The target is a DUF397 domain-containing protein from Pseudonocardiaceae: MDLVERAATPSVGTRRAWRIHCSDVVNRERCLTVVVDKGKVVLVGPPGETAVLSAGQLGQLRTALREAADQAER

The starting binder is a nanobody of 121 residues: QVQLQESGGGLVQAGGSLRLSCAASRSISIFDSTNWYRQPPGMQRELVATITSGGDINYADSVKGRFTISRDRARNTVYLQMNSLKPEDTGVYYCNAEEINDREHLLTDYWGQGTQVTVSS

Predicted complex (target, then binder):
């Protein structure tokens, strides 16, 4: 039983997160977000959309994932 | 710094309707998303509905077609209209808002205290 889920409801919490700008398949501005949550790395993409990254945006994702992985292993 | 206050819960018969409100102490435009969760008795909290700052909306499969999330930016309030309620919808409903600080790479969650919804047979 996870005490955080039973007790965490009425509180303010913080998690490490990196917002990566990207586009969807019709070139609208969207975001892909990397979040560290309870030792897991969670990728939150555009709701119902595909994230498309340029080479520079991919570099930013690589960096964010490396940092998130380091944070999650601590 | 940010307070969320839910209201509108209560006891209702199956097939009935309720509208929940979540009033924020600050502009809801600052949140990257505002969400409704519920916690049925003895179960884990589950996501029910999401509205993002850009207006994208998503629902849990169990409530699609019955629940509608909306917002009123002038009143800093997010709503959950719940129709065709079932006993399985019984639980404590929580308002949640998420805010990302890009400078510090932090996601902050704000939670209300919850409002009880009980659906009787």
């Amino acid at each position: 039983m996870d005490l955080v889920e039973r007790a965490a409801t009425p509180s303010v919490g913080t998690r490490r997160a990196w917002r990566i700008h990207c586009s969807d398949v019709v070139n609208r501005e969207r975001c892909l977000t990397v979040v560290v949550d309870k030792g897991k790395v969670v990728l939150v993409g555009p709701p119902g959309e595909t994230a498309v990254l340029s080479a520079g945006q991919l570099g930013q994702l690589r960096t964010a994932l490396r940092e998130a992985a380091d944070q999650a292993e601590r | 710094q940010v307070q969320l206050q839910e209201s509108g819960g209560g006891l209702v018969q199956a097939g009935g309707s309720l509208r929940l409100s979540c009033a924020a102490s600050r502009s809801i435009s600052i949140f990257d998303s505002t969400n409704w969760y519920r916690q049925p008795p003895g179960m884990q909290r589950e996501l029910v509905a999401t509205i993002t700052s850009g207006g994208d909306i998503n629902y849990a499969d169990s409530v699609k077609g019955r629940f509608t999330i909306s917002r009123d930016r002038a009143r800093n309030t997010v709503y959950l209209q719940m129709n065709s309620l079932k006993p399985e919808d019984t639980g404590v409903y929580y308002c949640n808002a998420e805010e990302i600080n890009d400078r510090e790479h932090l996601l902050t969650d704000y939670w209300g205290q919850g409002t009880q919804v009980t659906v009787s047979s």

The target site consists mainly of strands spanning Val12 to Arg19 and parts of Glu29 to Val35, along with loop residues including Pro10, Ser11, Pro47 and Gly48. Numbering is sequential along each chain and follows no antibody scheme. All structures and outcomes here are computed, so real binding may differ. Each candidate is made from the template, the best design so far, and compared with it.

Should Gly54Asp, in the binder's CDR2 loop, be considered a gain-of-binding change?

Result: No, predicted binding is about the same. Neither the starting nanobody nor this candidate can be placed reliably on the target, so there are no contacts to interpret.

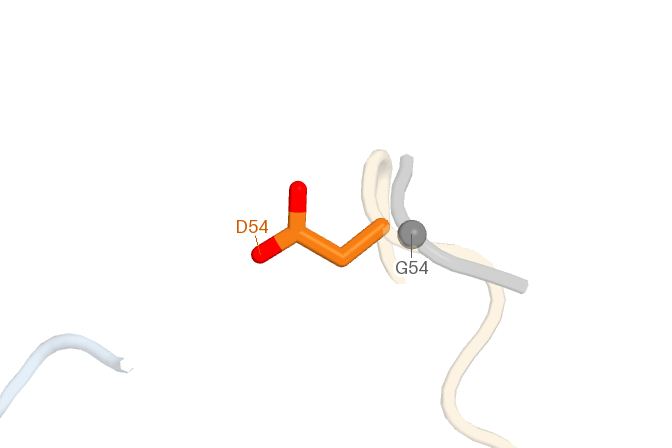
Gly54Asp, with the old residue gray and the new orange; target residues, blue in close-ups, are too distant to appear here. These views use one predicted model apiece and draw its polar contacts as dashes; a bond that most other predictions lack is treated as absent in the text.

What do Asp56Val in CDR2 and Asp102Glu, Leu107Val and Thr108Arg in CDR3 do to the strength of the complex?

Result: They are predicted to weaken it. The binder's placement remains uncertain, and none of the four changes can be singled out.

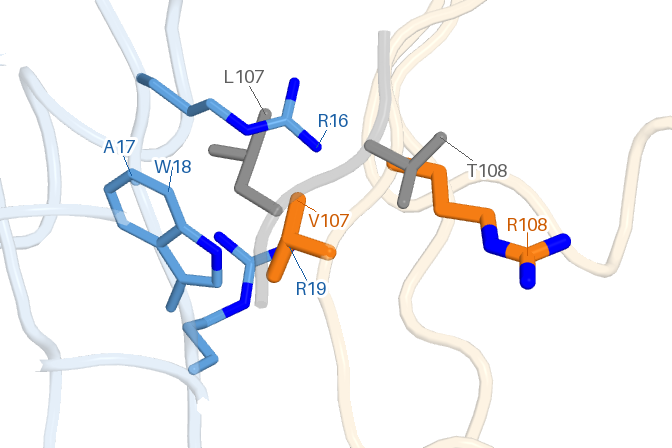
Leu107Val and Thr108Arg near target Arg16 to Arg19, with the template overlaid on the candidate's pose.

What is the binding outcome of Leu107Met?

Result: No meaningful shift is expected. One hydrophobic side chain plausibly stands in for another, though no dependable structure shows how.

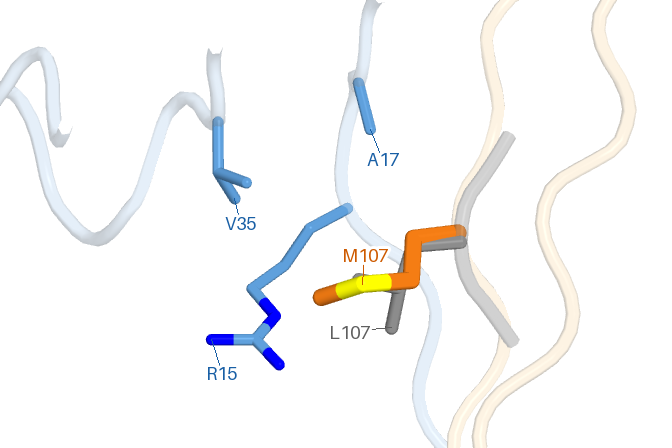
Leu107Met with target Arg15, Ala17 and Val35.

Is binding preserved, improved or reduced following Leu107Lys?

Result: Reduced, in the prediction. Since methionine is tolerated, this position may prefer a hydrophobic side chain to a charged one, but the pose is too uncertain to confirm it. The starting nanobody remains the template.

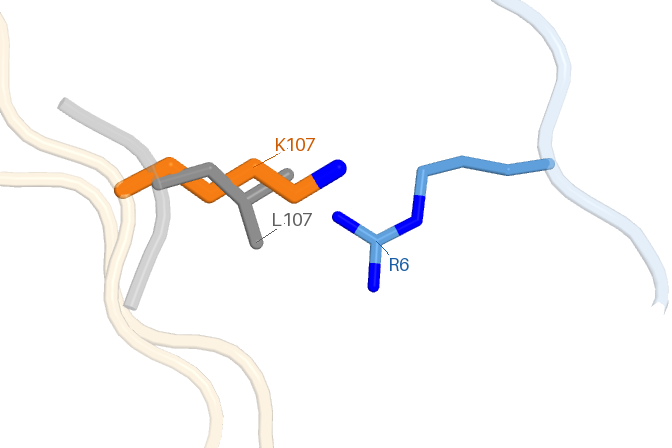
Leu107Lys near target Arg6, with the template overlaid on the candidate's pose.

Does Asp109Tyr, in CDR3, count as a gain-of-binding change?

Result: Yes, it gains predicted binding. The nanobody now takes a well-defined position. Its Tyr109 lies against target Val12, Gly13, Thr14 and Arg15, pairs backbone to backbone with Gly13 and hydrogen-bonds to Arg15. Glycine leaves a strand's surface open, which probably suits a broad ring better than a small, charged aspartate. This candidate becomes the template.

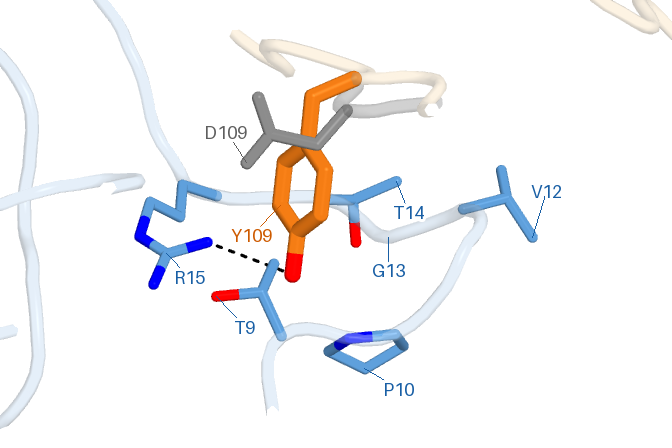
Asp109Tyr with target Thr9, Pro10 and Val12 to Arg15.

What does Asp56Gly do to the strength of the complex?

Result: Nothing notable, as modelled. Binder Asp56 forms a salt bridge with target Arg30, while glycine makes no lasting contact. The bridge apparently adds little, as is common for charge pairs that compete with water.

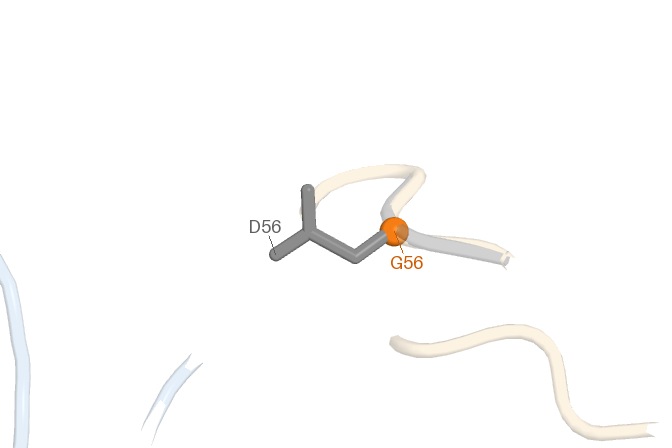
Asp56Gly, with the template overlaid on the candidate's pose and no target residue near enough to draw.

What is the binding outcome of Ile100Leu, Glu104Lys, Leu106Gly and Leu107Glu, all in CDR3?

Result: A large predicted reduction. In the template, Ile100 rests against target Arg19 and hydrogen-bonds to it through the backbone, while Glu104 and Leu106 engage target Arg16. Binder Leu107 pairs with the backbone of target Arg15 and covers Ala17. The candidate has no reliable pose. Lost hydrophobic packing and a floppier loop are plausible causes, but the changes cannot be separated.

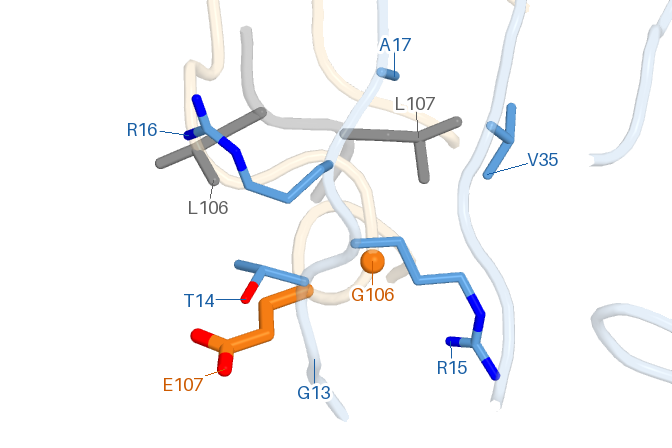
Leu107Glu and Leu106Gly near target Gly13 to Ala17 and Val35, with the candidate overlaid on the template's pose.

Is binding preserved, improved or reduced following Tyr109Ile?

Result: Computed binding is reduced. Tyrosine's contacts along target Val12 to Arg15 give way to an uncertain placement. Hydrophobicity alone seems insufficient, since branched isoleucine offers neither a flat ring nor a hydroxyl.

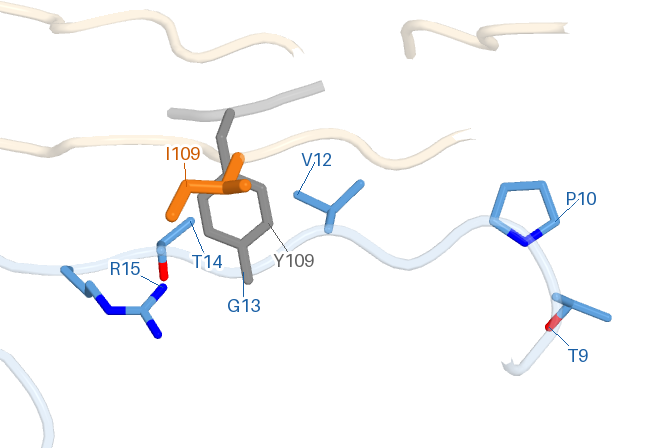
Tyr109Ile with target Thr9, Pro10 and Val12 to Arg15.

Should a candidate with Thr52Ser, Asp102Glu, Leu106Arg and Tyr109Asp be considered a gain-of-binding variant?

Result: No, it loses a great deal of predicted binding. In the template, Thr52 of CDR2 has no stable partner, Asp102 forms a salt bridge with target Arg19, and Leu106 leans on target Arg16. The candidate cannot be placed with confidence. Removing Tyr109 probably contributes, given the single changes at that position, though the others may hurt too.

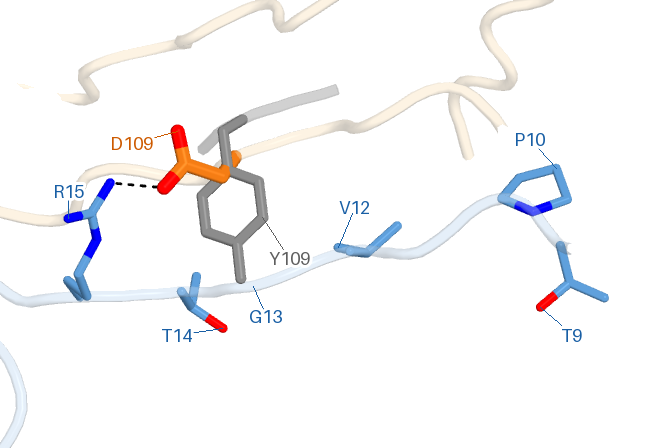
Tyr109Asp with target Thr9, Pro10 and Val12 to Arg15.

What does Gly54Asp do to the complex now that the template carries Tyr109?

Result: Nothing notable is predicted. Neither glycine nor aspartate keeps hold of the target here, so the added charge has no partner across the interface.

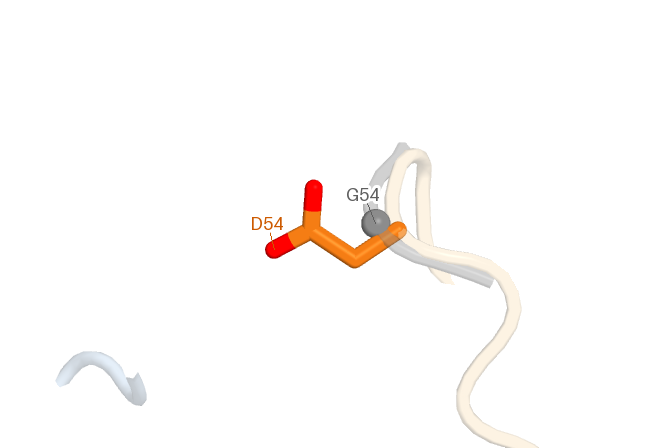
Gly54Asp, with no target residue close enough to show.

What is the binding outcome of Ile57Tyr, in CDR2?

Result: No meaningful computed shift. Isoleucine makes no persistent contact, and the larger tyrosine only grazes target Pro47, presumably burying too little surface to matter.

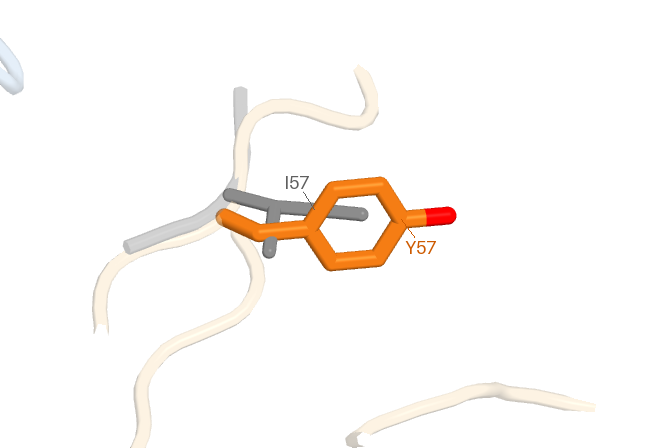
Ile57Tyr, with no target residue within drawing range.

Is binding preserved, improved or reduced following Thr108Tyr?

Result: It is expected to be preserved. Both residues sit against target Thr14, and the ring finds no additional partner. The template still carries only Asp109Tyr.

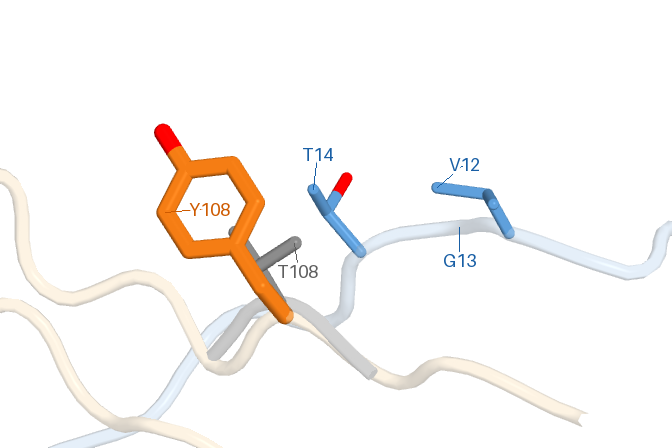
Thr108Tyr with target Val12, Gly13 and Thr14.

Do Thr34Val in CDR1 and Gly54Asp, Asp56Gly and Ile57Tyr in CDR2 make a gain-of-binding variant?

Result: Yes, modelled binding increases. Binder Asp54 takes over the salt bridge to target Arg30 from position 56, adding packing and a backbone hydrogen bond. Gly56 and Tyr57 only brush the target, and position 34 has no regular contact before or after. Nearby, binder Thr50 and Asn58 settle against target Pro47 and Gly48, respectively.

Each CDR2 change is neutral alone, so they may cooperate, perhaps with glycine letting the loop present its relocated acid. Thr34Val is untested alone and may also contribute. All four changes enter the template.

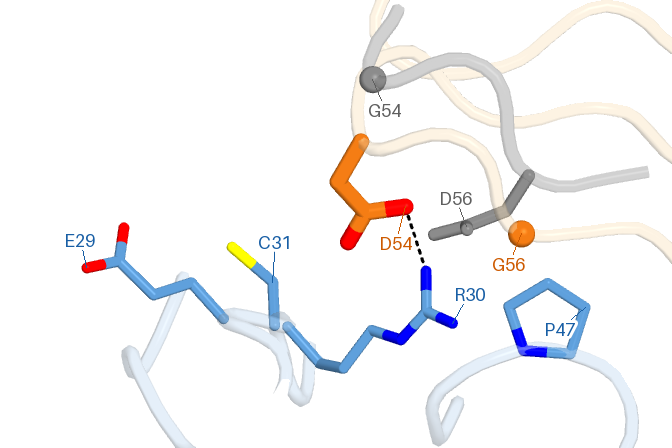
Gly54Asp and Asp56Gly with target Glu29, Arg30, Cys31 and Pro47.

What does Asp102Phe do to the strength of the complex?

Result: It greatly weakens it in the prediction. Phenylalanine still lies against target Arg19 but cannot replace aspartate's salt bridge. Binder Ile100 also loses its packing and hydrogen bond with that arginine, and binder Thr50 leaves target Pro47. This charge pair may help hold the surrounding interface in position.

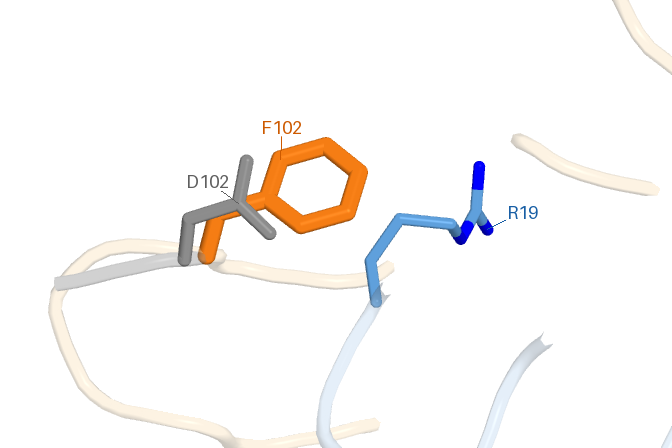
Asp102Phe with target Arg19.

What is the binding outcome of Asp54Gln, Asn58Leu, Asp102Glu and Tyr109His?

Result: A large reduction is predicted. The binder shifts, and its Gln54 trades target Arg30 for Cys31, Pro46 and Pro47. Leu58 only skims target Gly48, and binder Thr50 and Thr52 lose target Pro47. His109 retains target Gly13 but none of tyrosine's wider packing.

Binder Glu102 keeps the bridge to target Arg19 and adds His21, while binder Ile100 and Leu107 gain packing. These new contacts apparently fail to offset the losses, though no single change can be blamed. The template stays as it is.

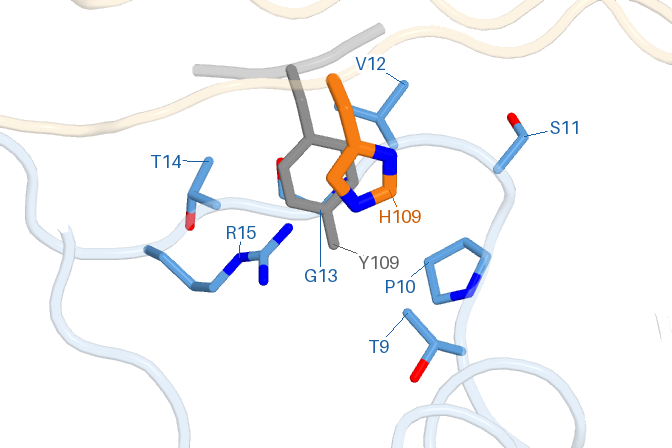
Tyr109His with target Thr9 to Arg15.

Is binding preserved, improved or reduced following Asp32Asn, in CDR1?

Result: Predicted binding is greatly improved. A salt bridge to target Arg19 becomes a hydrogen bond. Binder Ile100 loses its backbone hydrogen bond to that arginine, and binder Trp111 its packing against target Ser11, so the contacts alone do not explain the gain. With binder Asp102 already paired to the arginine, a second acid may cost more in repulsion and lost hydration than it returns. Asn32 joins the template.

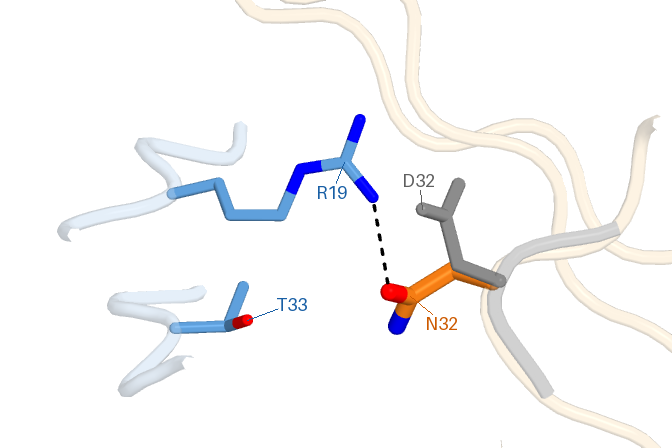
Asp32Asn with target Arg19 and Thr33.

Should Tyr57Phe be considered a gain-of-binding change?

Result: No, the computed effect is neutral. Either ring makes only glancing contact with target Pro47, so the hydroxyl appears dispensable. The template keeps Tyr57.

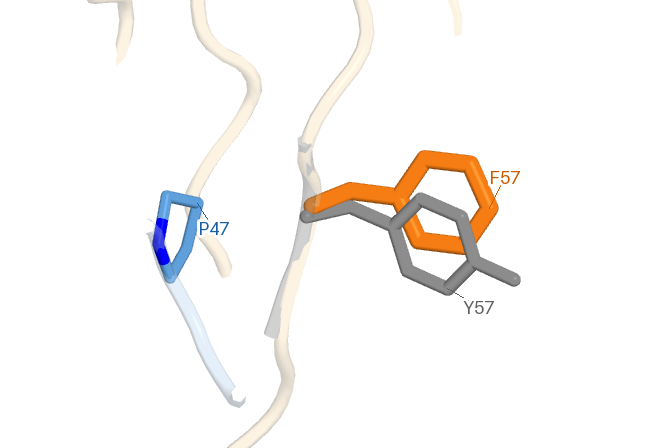
Tyr57Phe with target Pro47.

The best design overall carries Asp32Asn, Thr34Val, Gly54Asp, Asp56Gly, Ile57Tyr and Asp109Tyr. It has a confidently modelled interface and is predicted to bind far better than the starting nanobody.

Its sequence is: QVQLQESGGGLVQAGGSLRLSCAASRSISIFNSVNWYRQPPGMQRELVATITSDGGYNYADSVKGRFTISRDRARNTVYLQMNSLKPEDTGVYYCNAEEINDREHLLTYYWGQGTQVTVSS

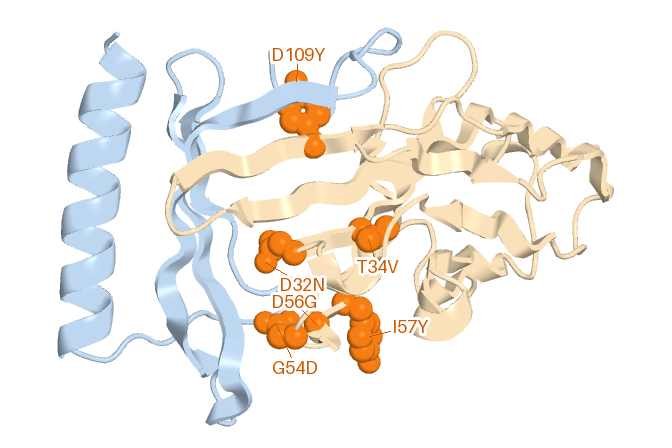
The whole final complex, with the target pale blue, the binder pale orange and side chains that differ from the start as orange spheres.

The predictions favor a binder that runs along the target's strand, with binder His105, Leu107, Tyr109 and Trp111 pairing backbones with target Ala17, Arg15, Gly13 and Ser11, respectively. Position 109 does best with tyrosine, which combines broad packing with a hydrogen bond. Position 107 appears to suit a hydrophobic side chain over target Ala17.

Around that strand, they favor binder Asp102 and a neutral, polar Asn32 at target Arg19. They also favor the combined changes that bring binder Asp54 to target Arg30, with binder Thr50, Thr52 and Asn58 against the target's Pro47 and Gly48 loop. Binder positions 57 and 108 tolerate the aromatic replacements tried.

The predictions argue against isoleucine or aspartate at binder position 109, lysine at 107, phenylalanine at 102, and a second acid facing target Arg19 from position 32.